# Substitutions in a minibinder against a PadR domain protein

The target is the transcription regulator PadR N-terminal domain-containing protein from an uncultured Rubrobacteraceae bacterium.

Target sequence: MHVACHRVAVLRMSGNVLGAPSSVWLVPFLLLGLRRGVSLGQELRRRMSELGFRERRRGDLYRALNQMEDEGMVFCNRDGDDHEAPERSYAITEDGGSYLAFCAESLVRCQQEIKSFFDAYERIGQRSV

Starting binder: VRIRLPNGREISLEDFLLIPALVESYEDFVREMPGEERRLARKFRRIIERHAREVGLEVEFPA

Computed backbone of the complex, before any changes:
């Protein structure tokens, strides 16, 4: 029953970017990690955690990887001759590489819109004080 | 920061910016790419539609 405290509204504006990114943000960062040579799910999780990503539910990262495999973006190695690996390994597919490039274009657009917002906000702050 | 959609749901500003950007990138992708790669375009559209559904945002793709 959150009627929302007035003070909390201001603080939320500064913190939400890093707190709980949706799956739309998770996919391109996972693909980027795979493209840079990371193959193990635990290492992907560690790198995402270093970026500030926090899973809302246990296993969100592996659920995202499974969905990406169903969509043909990644390949999960299940039948390798080296069964000594304790974790599943993943690799980016050709379609995954194409989607990563596509996401990079979208992130450029997002960056420009965020910049425009803060430019406008900064001008208001300088004038009102 | 949260945005209230016409359907009454709330989404983060970050999601509201990225999903339309994906739709715009899809429009450019299709325009610059003849029908030879319709499989890939169809796959990308489906992924974007899934993300939009997950956050309750309705999106419209070009014909």
């Amino acid at each position: 029953m959150h009627v929302a405290c007035h003070r909390v509204a201001v603080l939320r504006m500064s913190g939400n970017v890093l707190g709980a990114p949706s799956s739309v943000w998770l996919v391109p960062f996972l693909l980027l990690g795979l493209r840079r040579g990371v193959s193990l799910g635990q290492e992907l999780r560690r790198r995402m955690s270093e970026l500030g990503f926090r899973e809302r539910r246990r296993g969100d990262l592996y659920r995202a990887l499974n969905q990406m495999e169903d969509e043909g973006m990644v390949f999960c190695n299940r039948d390798g001759d080296d069964h000594e690996a304790p974790e599943r390994s993943y690799a980016i597919t050709e379609d995954g590489g194409s989607y990563l490039a596509f996401c990079a274009e979208s992130l450029v657009r997002c960056q420009q819109e965020i910049k425009s917002f803060f430019d406008a906000y900064e001008r208001i702050g300088q004038r009102s004080v | 920061v949260r945005i209230r959609l016409p359907n009454g749901r709330e989404i983060s500003l970050e999601d509201f910016l990225l999903i339309p950007a994906l739709v715009e990138s899809y429009e450019d992708f299709v325009r610059e790419m003849p029908g030879e790669e319709r499989r890939l375009a169809r796959k990308f559209r489906r992924i974007i539609e899934r993300h939009a559904r997950e956050v309750g945002l309705e999106v419209e793709f070009p014909a």

All structures and effects on binding reported here come from computation, not experiment.

## L22D

The binder substitution L22D scores below the starting design. L22, in helix 1, rests against target F102, C103 and S106, whereas the aspartate variant has no reliable pose. A carboxylate is probably costly to bury in this largely nonpolar patch.

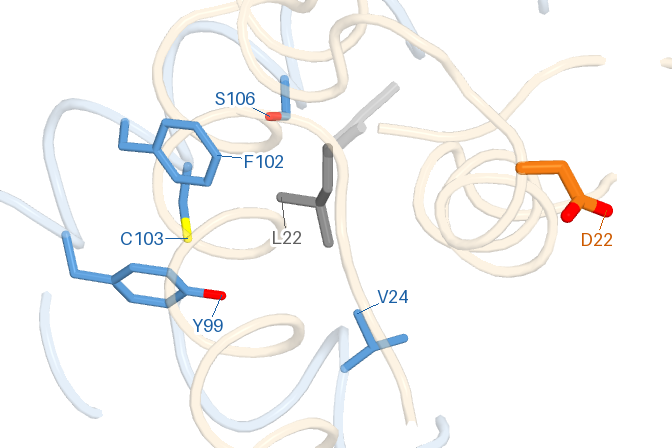
L22D overlaid on the earlier pose near target F102, C103 and S106, with the old side chain gray, the new one orange and target residues blue. Throughout, dashed lines are the polar contacts of just the one model drawn; the text counts only contacts that most of the models share.

## D15Y + L17Y

D15Y + L17Y is predicted to be harmful. In helix 1, D15 hydrogen-bonds to target S22 and L17 touches target I114. The variant cannot be placed with confidence, and either bulky ring could be responsible.

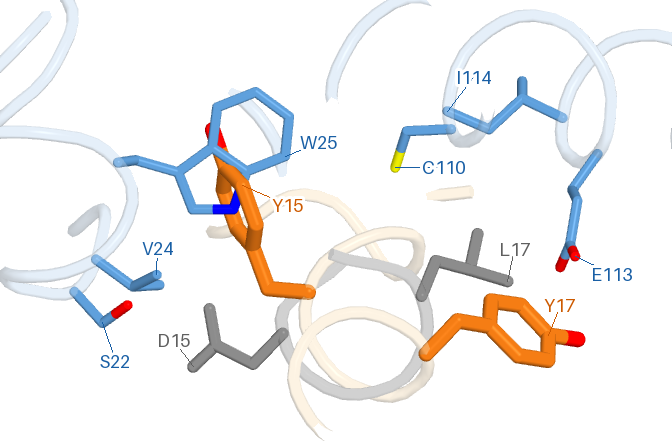
D15Y + L17Y superimposed on the earlier pose, near target S22 and I114.

## Y26I

Y26I scores below the starting design. Y26, in helix 1, lies against target F102, and with isoleucine the binding mode becomes uncertain. A branched aliphatic group may be a poor replacement for this aromatic pairing.

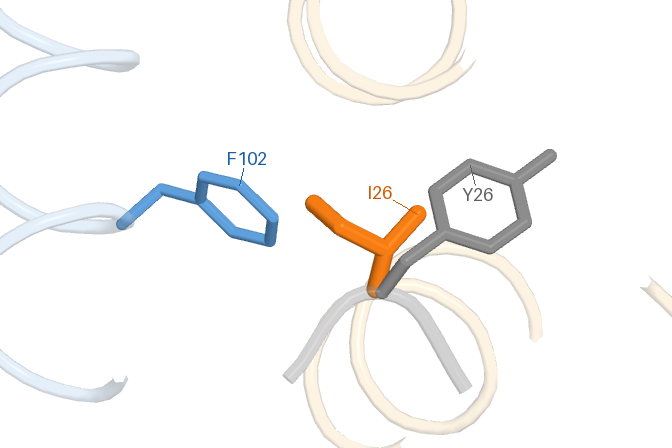
Y26I overlaid on the earlier pose, beside target F102.

## L22D + I47V

L22D + I47V is predicted to be harmful. It yields no dependable pose and shortens I47, which contacts target E71, M73 and Y99 from helix 2. Because L22D is unfavorable alone, the effect of valine remains unknown.

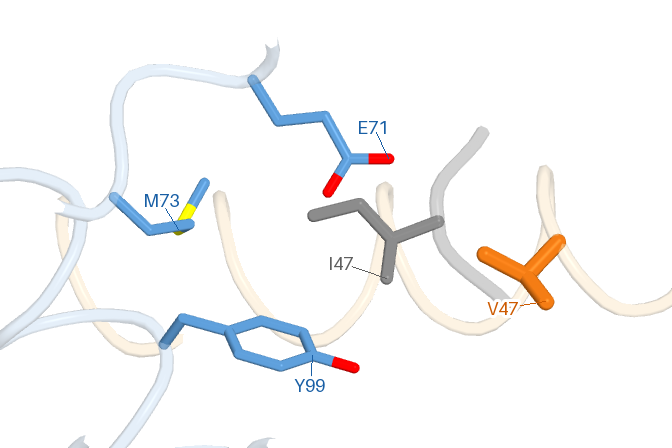
I47V superimposed on the earlier pose, near target E71, M73 and Y99.

## D28N

D28N is predicted to be harmless but brings no gain, so the starting design stays. The helix 1 salt bridge from D28 to target R109 gives way to a marginal contact. Binder E24 also loses its bridge to R109, and A21 its contact with target S106, suggesting that these interactions are dispensable here.

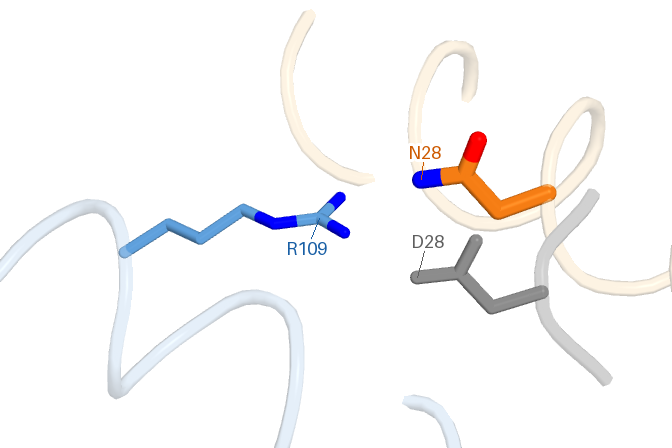
D28N beside target R109.

## V1M + S25N

V1M + S25N scores above the starting design and becomes the best design so far. In helix 1, S25 touches target F102 and hydrogen-bonds to S106 and R109. The longer asparagine keeps these interactions, adds a hydrogen bond to the F102 backbone and rests against R109.

The N-terminal loop loses its contact from V1 to target M13, and binder E24 loses its bridge to R109. The contacts point to N25 as the source of the gain, but this variant alone cannot separate the substitutions.

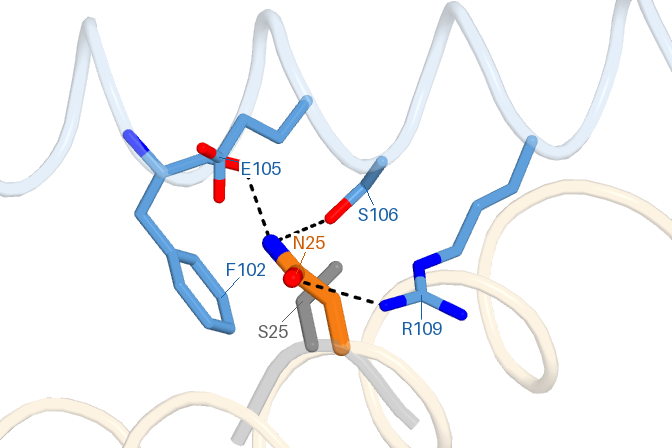
S25N among target F102, E105, S106 and R109.

## L22A

L22A scores far below the best design so far, and its placement is unreliable. Alanine is nonpolar but probably too small to fill the space against target F102, C103 and S106, so avoiding charge is not enough here.

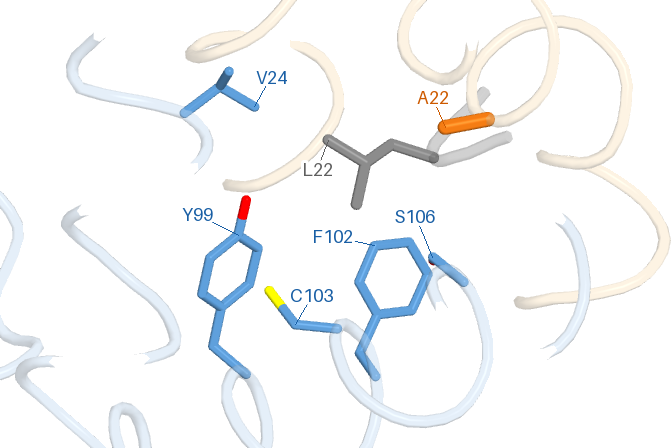
L22A overlaid on the earlier pose, near target F102, C103 and S106.

## L18R + E24Q

L18R + E24Q is predicted to be harmful, with no trustworthy pose. In helix 1, L18 sits among target V24, W25, L107 and C110, while E24 lies near the like-charged target E113. Placing arginine in a hydrophobic pocket plausibly outweighs any relief of repulsion, although neither substitution is tested alone.

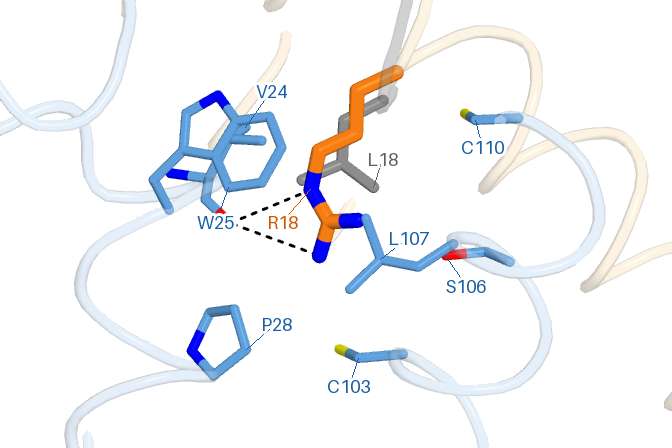
L18R near target V24, W25, L107 and C110.

## N25I

N25I scores far below the best design so far and leaves the binding mode unresolved. Isoleucine cannot make the side-chain hydrogen bonds that N25 forms with target S106, R109 and the F102 backbone, which likely contributes to the loss.

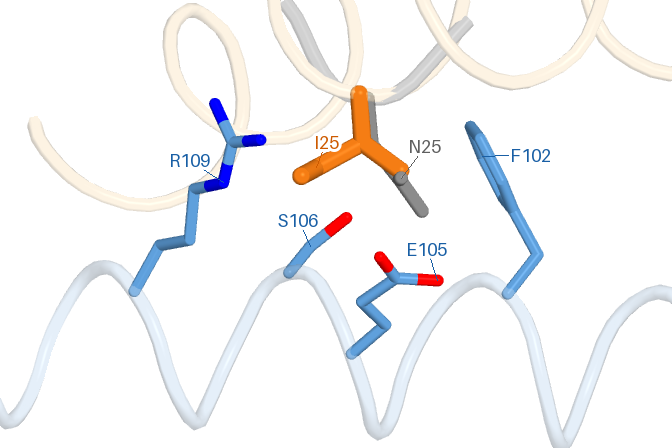
N25I near target F102, S106 and R109.

## K43L

K43L scores level with the best design so far and is not kept. K43, in helix 2, touches target E71 and M73, hydrogen-bonds to the E71 backbone and forms a salt bridge with D95. Leucine only leans against E71 and D95.

The binder shifts, bringing N25 against target E105 while L40 leaves target D95 and I47 leaves E71. The lysine's polar bonds appear replaceable in this altered arrangement.

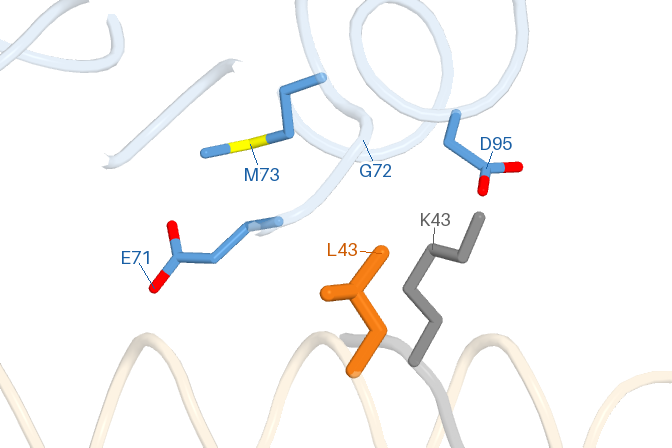
K43L near target E71, M73 and D95.

## K43Q

K43Q is predicted to be very harmful, and no convincing pose emerges. Glutamine gives up the salt bridge to target D95, but so does the tolerated leucine. The contacts do not explain the difference.

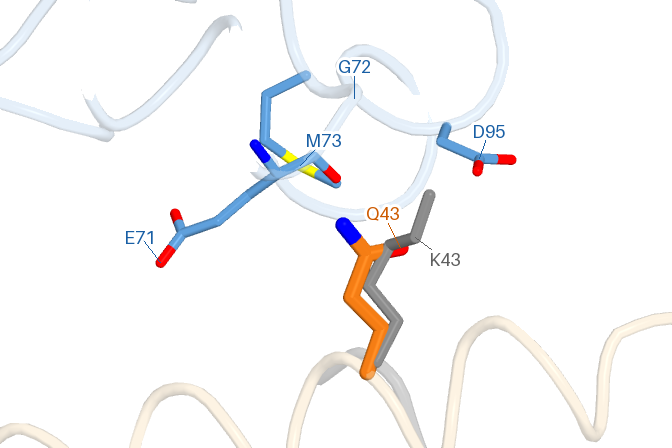
K43Q superimposed on the earlier pose, near target E71, M73 and D95.

## N25S

N25S scores below the best design so far. Serine still hydrogen-bonds to target S106 and R109 but loses the bond to the F102 backbone and the packing against R109, while binder L18 loses target L107. Since M1 remains, this reversion isolates a predicted benefit of asparagine, probably from its longer reach.

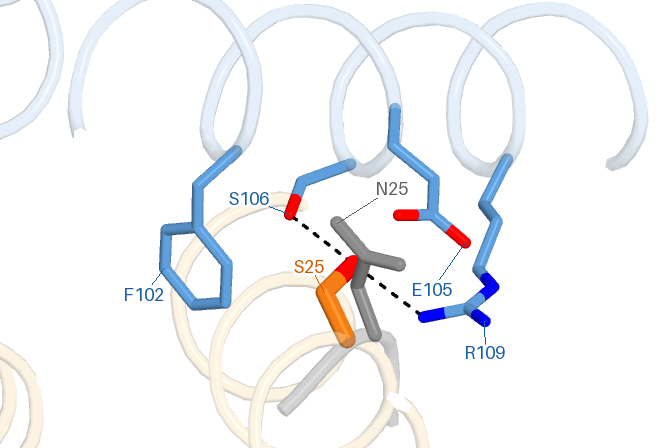
N25S among target F102, S106 and R109.

## E14T + D15I

E14T + D15I scores far below the best design so far, without a credible pose. In helix 1, E14 rests on target W25 and shares a backbone hydrogen bond with it, while D15 hydrogen-bonds to target S22 and W25 and touches V24. Losing the aspartate's bonds may matter, as may adding two β-branched residues to a helix, but their shares are unknown.

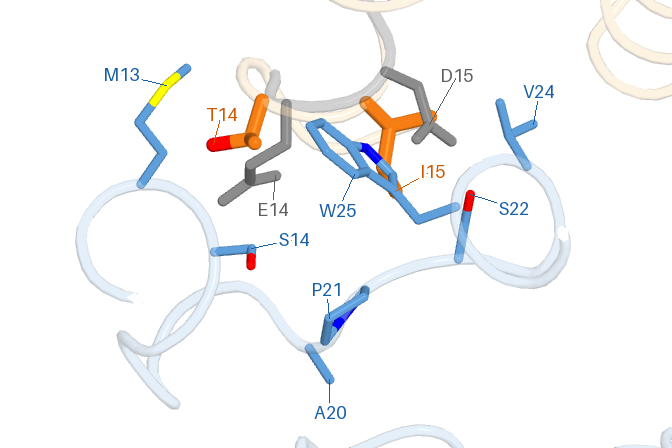
E14T + D15I near target S22, V24 and W25.

## N25A

N25A is predicted to be harmful, and the model cannot settle on a pose. Like isoleucine, alanine offers no polar side chain to target S106, R109 or the F102 backbone, again suggesting that this site favors hydrogen bonding.

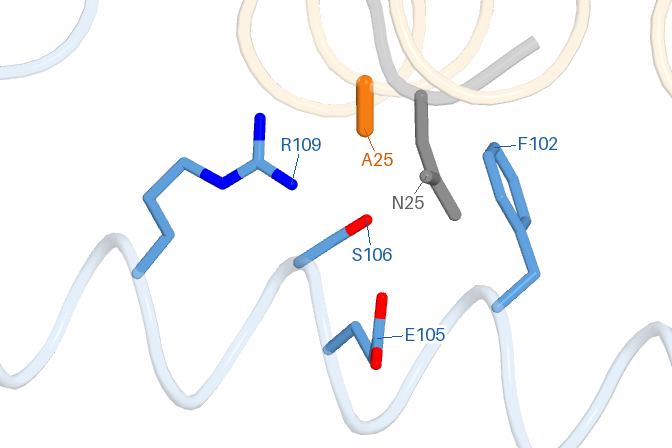
N25A near target F102, S106 and R109.

## L18F

L18F scores above the best design so far and is carried forward. Leucine contacts target V24, W25, L107 and C110. Phenylalanine gives up C110 but keeps the others and reaches P28, C103 and S106, so the larger ring appears to fill this hydrophobic pocket more completely.

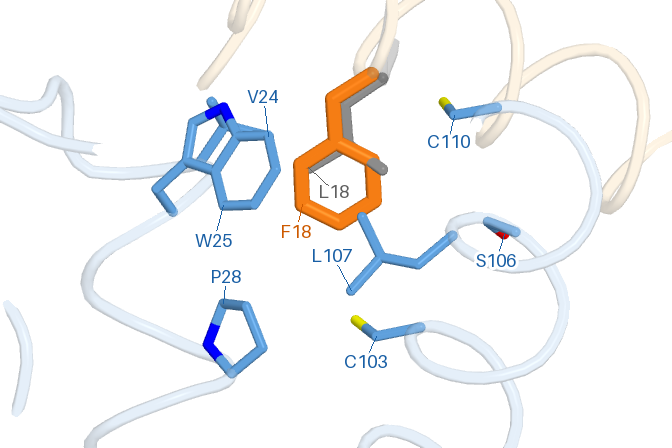
L18F among target V24, W25, P28, C103 and L107.

## L22V

L22V is predicted to be very harmful. Valine still touches target F102 and S106 but no longer reaches C103. The binder moves, E14 loses its backbone hydrogen bond with target W25, and K43 stops resting against target E71. Together with alanine and aspartate, this suggests a need for leucine's length and nonpolar shape.

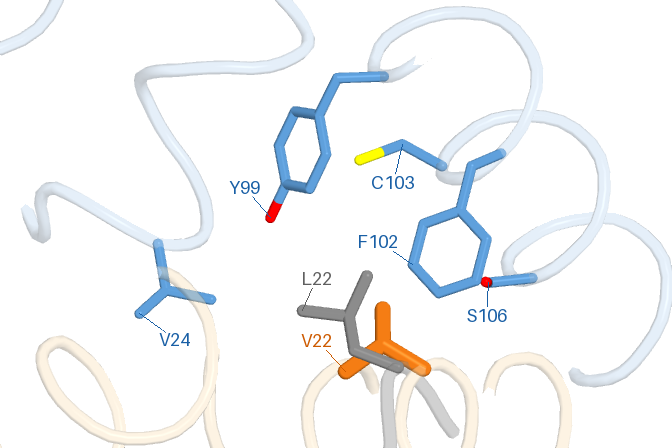
L22V near target F102, C103 and S106.

## N25D + K43R

N25D + K43R scores far below the best design so far. D25 gains a salt bridge to target R109 and keeps the hydrogen bond to S106, but loses the one to the F102 backbone. R43 preserves the bonds to target D95 and the E71 backbone.

Elsewhere, binder D15 loses its hydrogen bond to target W25, F18 its contact with P28, and R39 its bridge to D95. Aspartate's lack of an amide donor may contribute, but neither substitution is isolated.

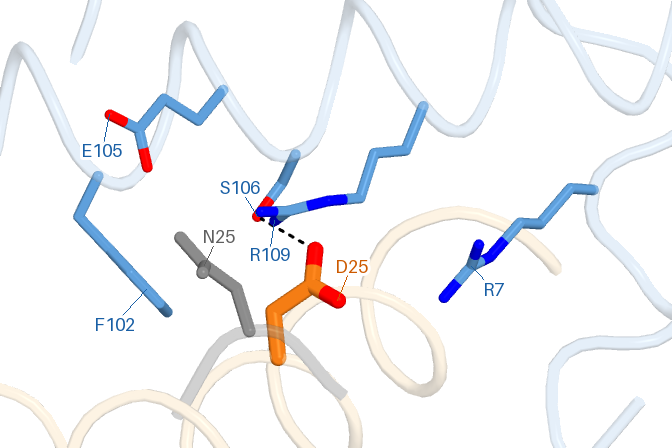
N25D near target F102, S106 and R109.

## P20R

P20R is predicted to be helpful and joins the best design so far. P20, in helix 1, has no persistent target contact, whereas arginine forms a salt bridge with target E113. The gain comes despite the loss of binder E14's backbone hydrogen bond with target W25. It plausibly reflects the new charge pair, and removing proline may also steady the helix.

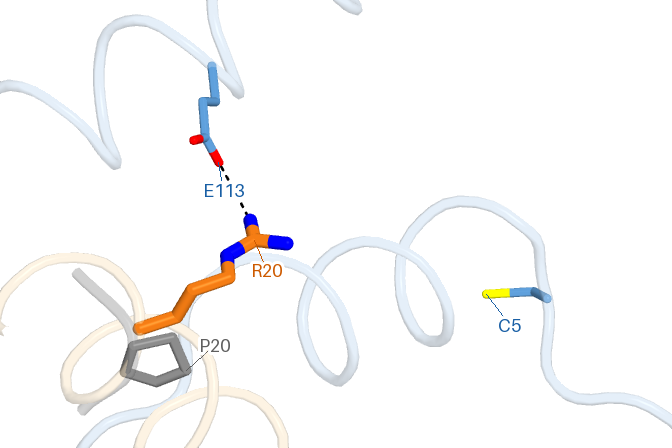
P20R near target C5 and E113.

## R2L

R2L scores about the same as the best design so far and is not adopted. Neither side chain at this strand 1 position makes lasting contact with the target, consistent with the neutral result.

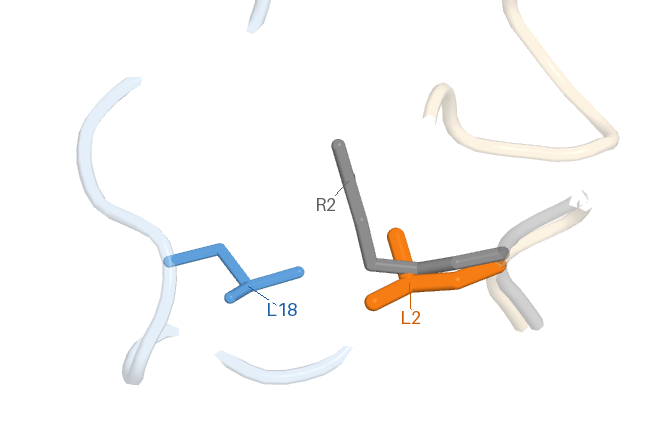
R2L near the target's L18.

## Final design and target preferences

The best design overall carries V1M + L18F + P20R + S25N. It scores far above the starting design, and its interface is predicted with confidence.

Final binder: MRIRLPNGREISLEDFLFIRALVENYEDFVREMPGEERRLARKFRRIIERHAREVGLEVEFPA

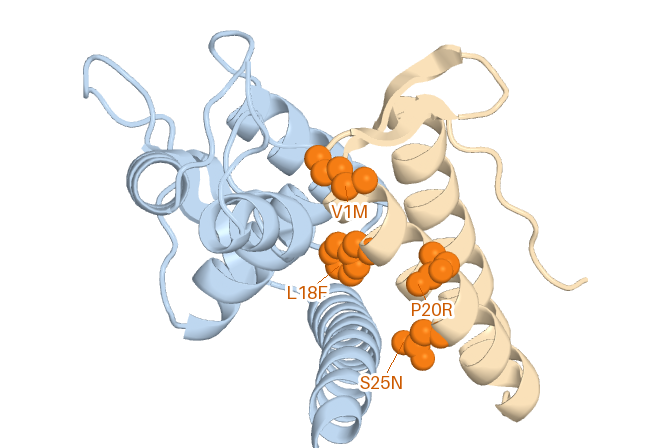
The final complex, with the target pale blue, the binder pale orange and side chains that differ from the start as orange spheres.

The predictions favor a close hydrophobic fit along binder helix 1: phenylalanine at 18 against target V24, W25, P28, C103 and L107, and leucine at 22 against F102, C103 and S106. Beside these, they favor asparagine at 25, bonding to target S106, R109 and the F102 backbone, and arginine at 20, opposite E113. They also support keeping tyrosine at 26 and, on evidence from paired substitutions only, E14 and D15 near target W25.

In helix 2, binder F44, I47 and I48 cover the surface around target Y99 and F102, while R39 and R50 pair with D95 and E71, although none is tested alone. Position 43 accepts lysine or leucine, and the substitutions at 2 and 28 make little difference.

The predictions disfavor smaller or acidic residues at 22, nonpolar or shorter ones at 25, glutamine at 43 and, probably, a buried charge at 18.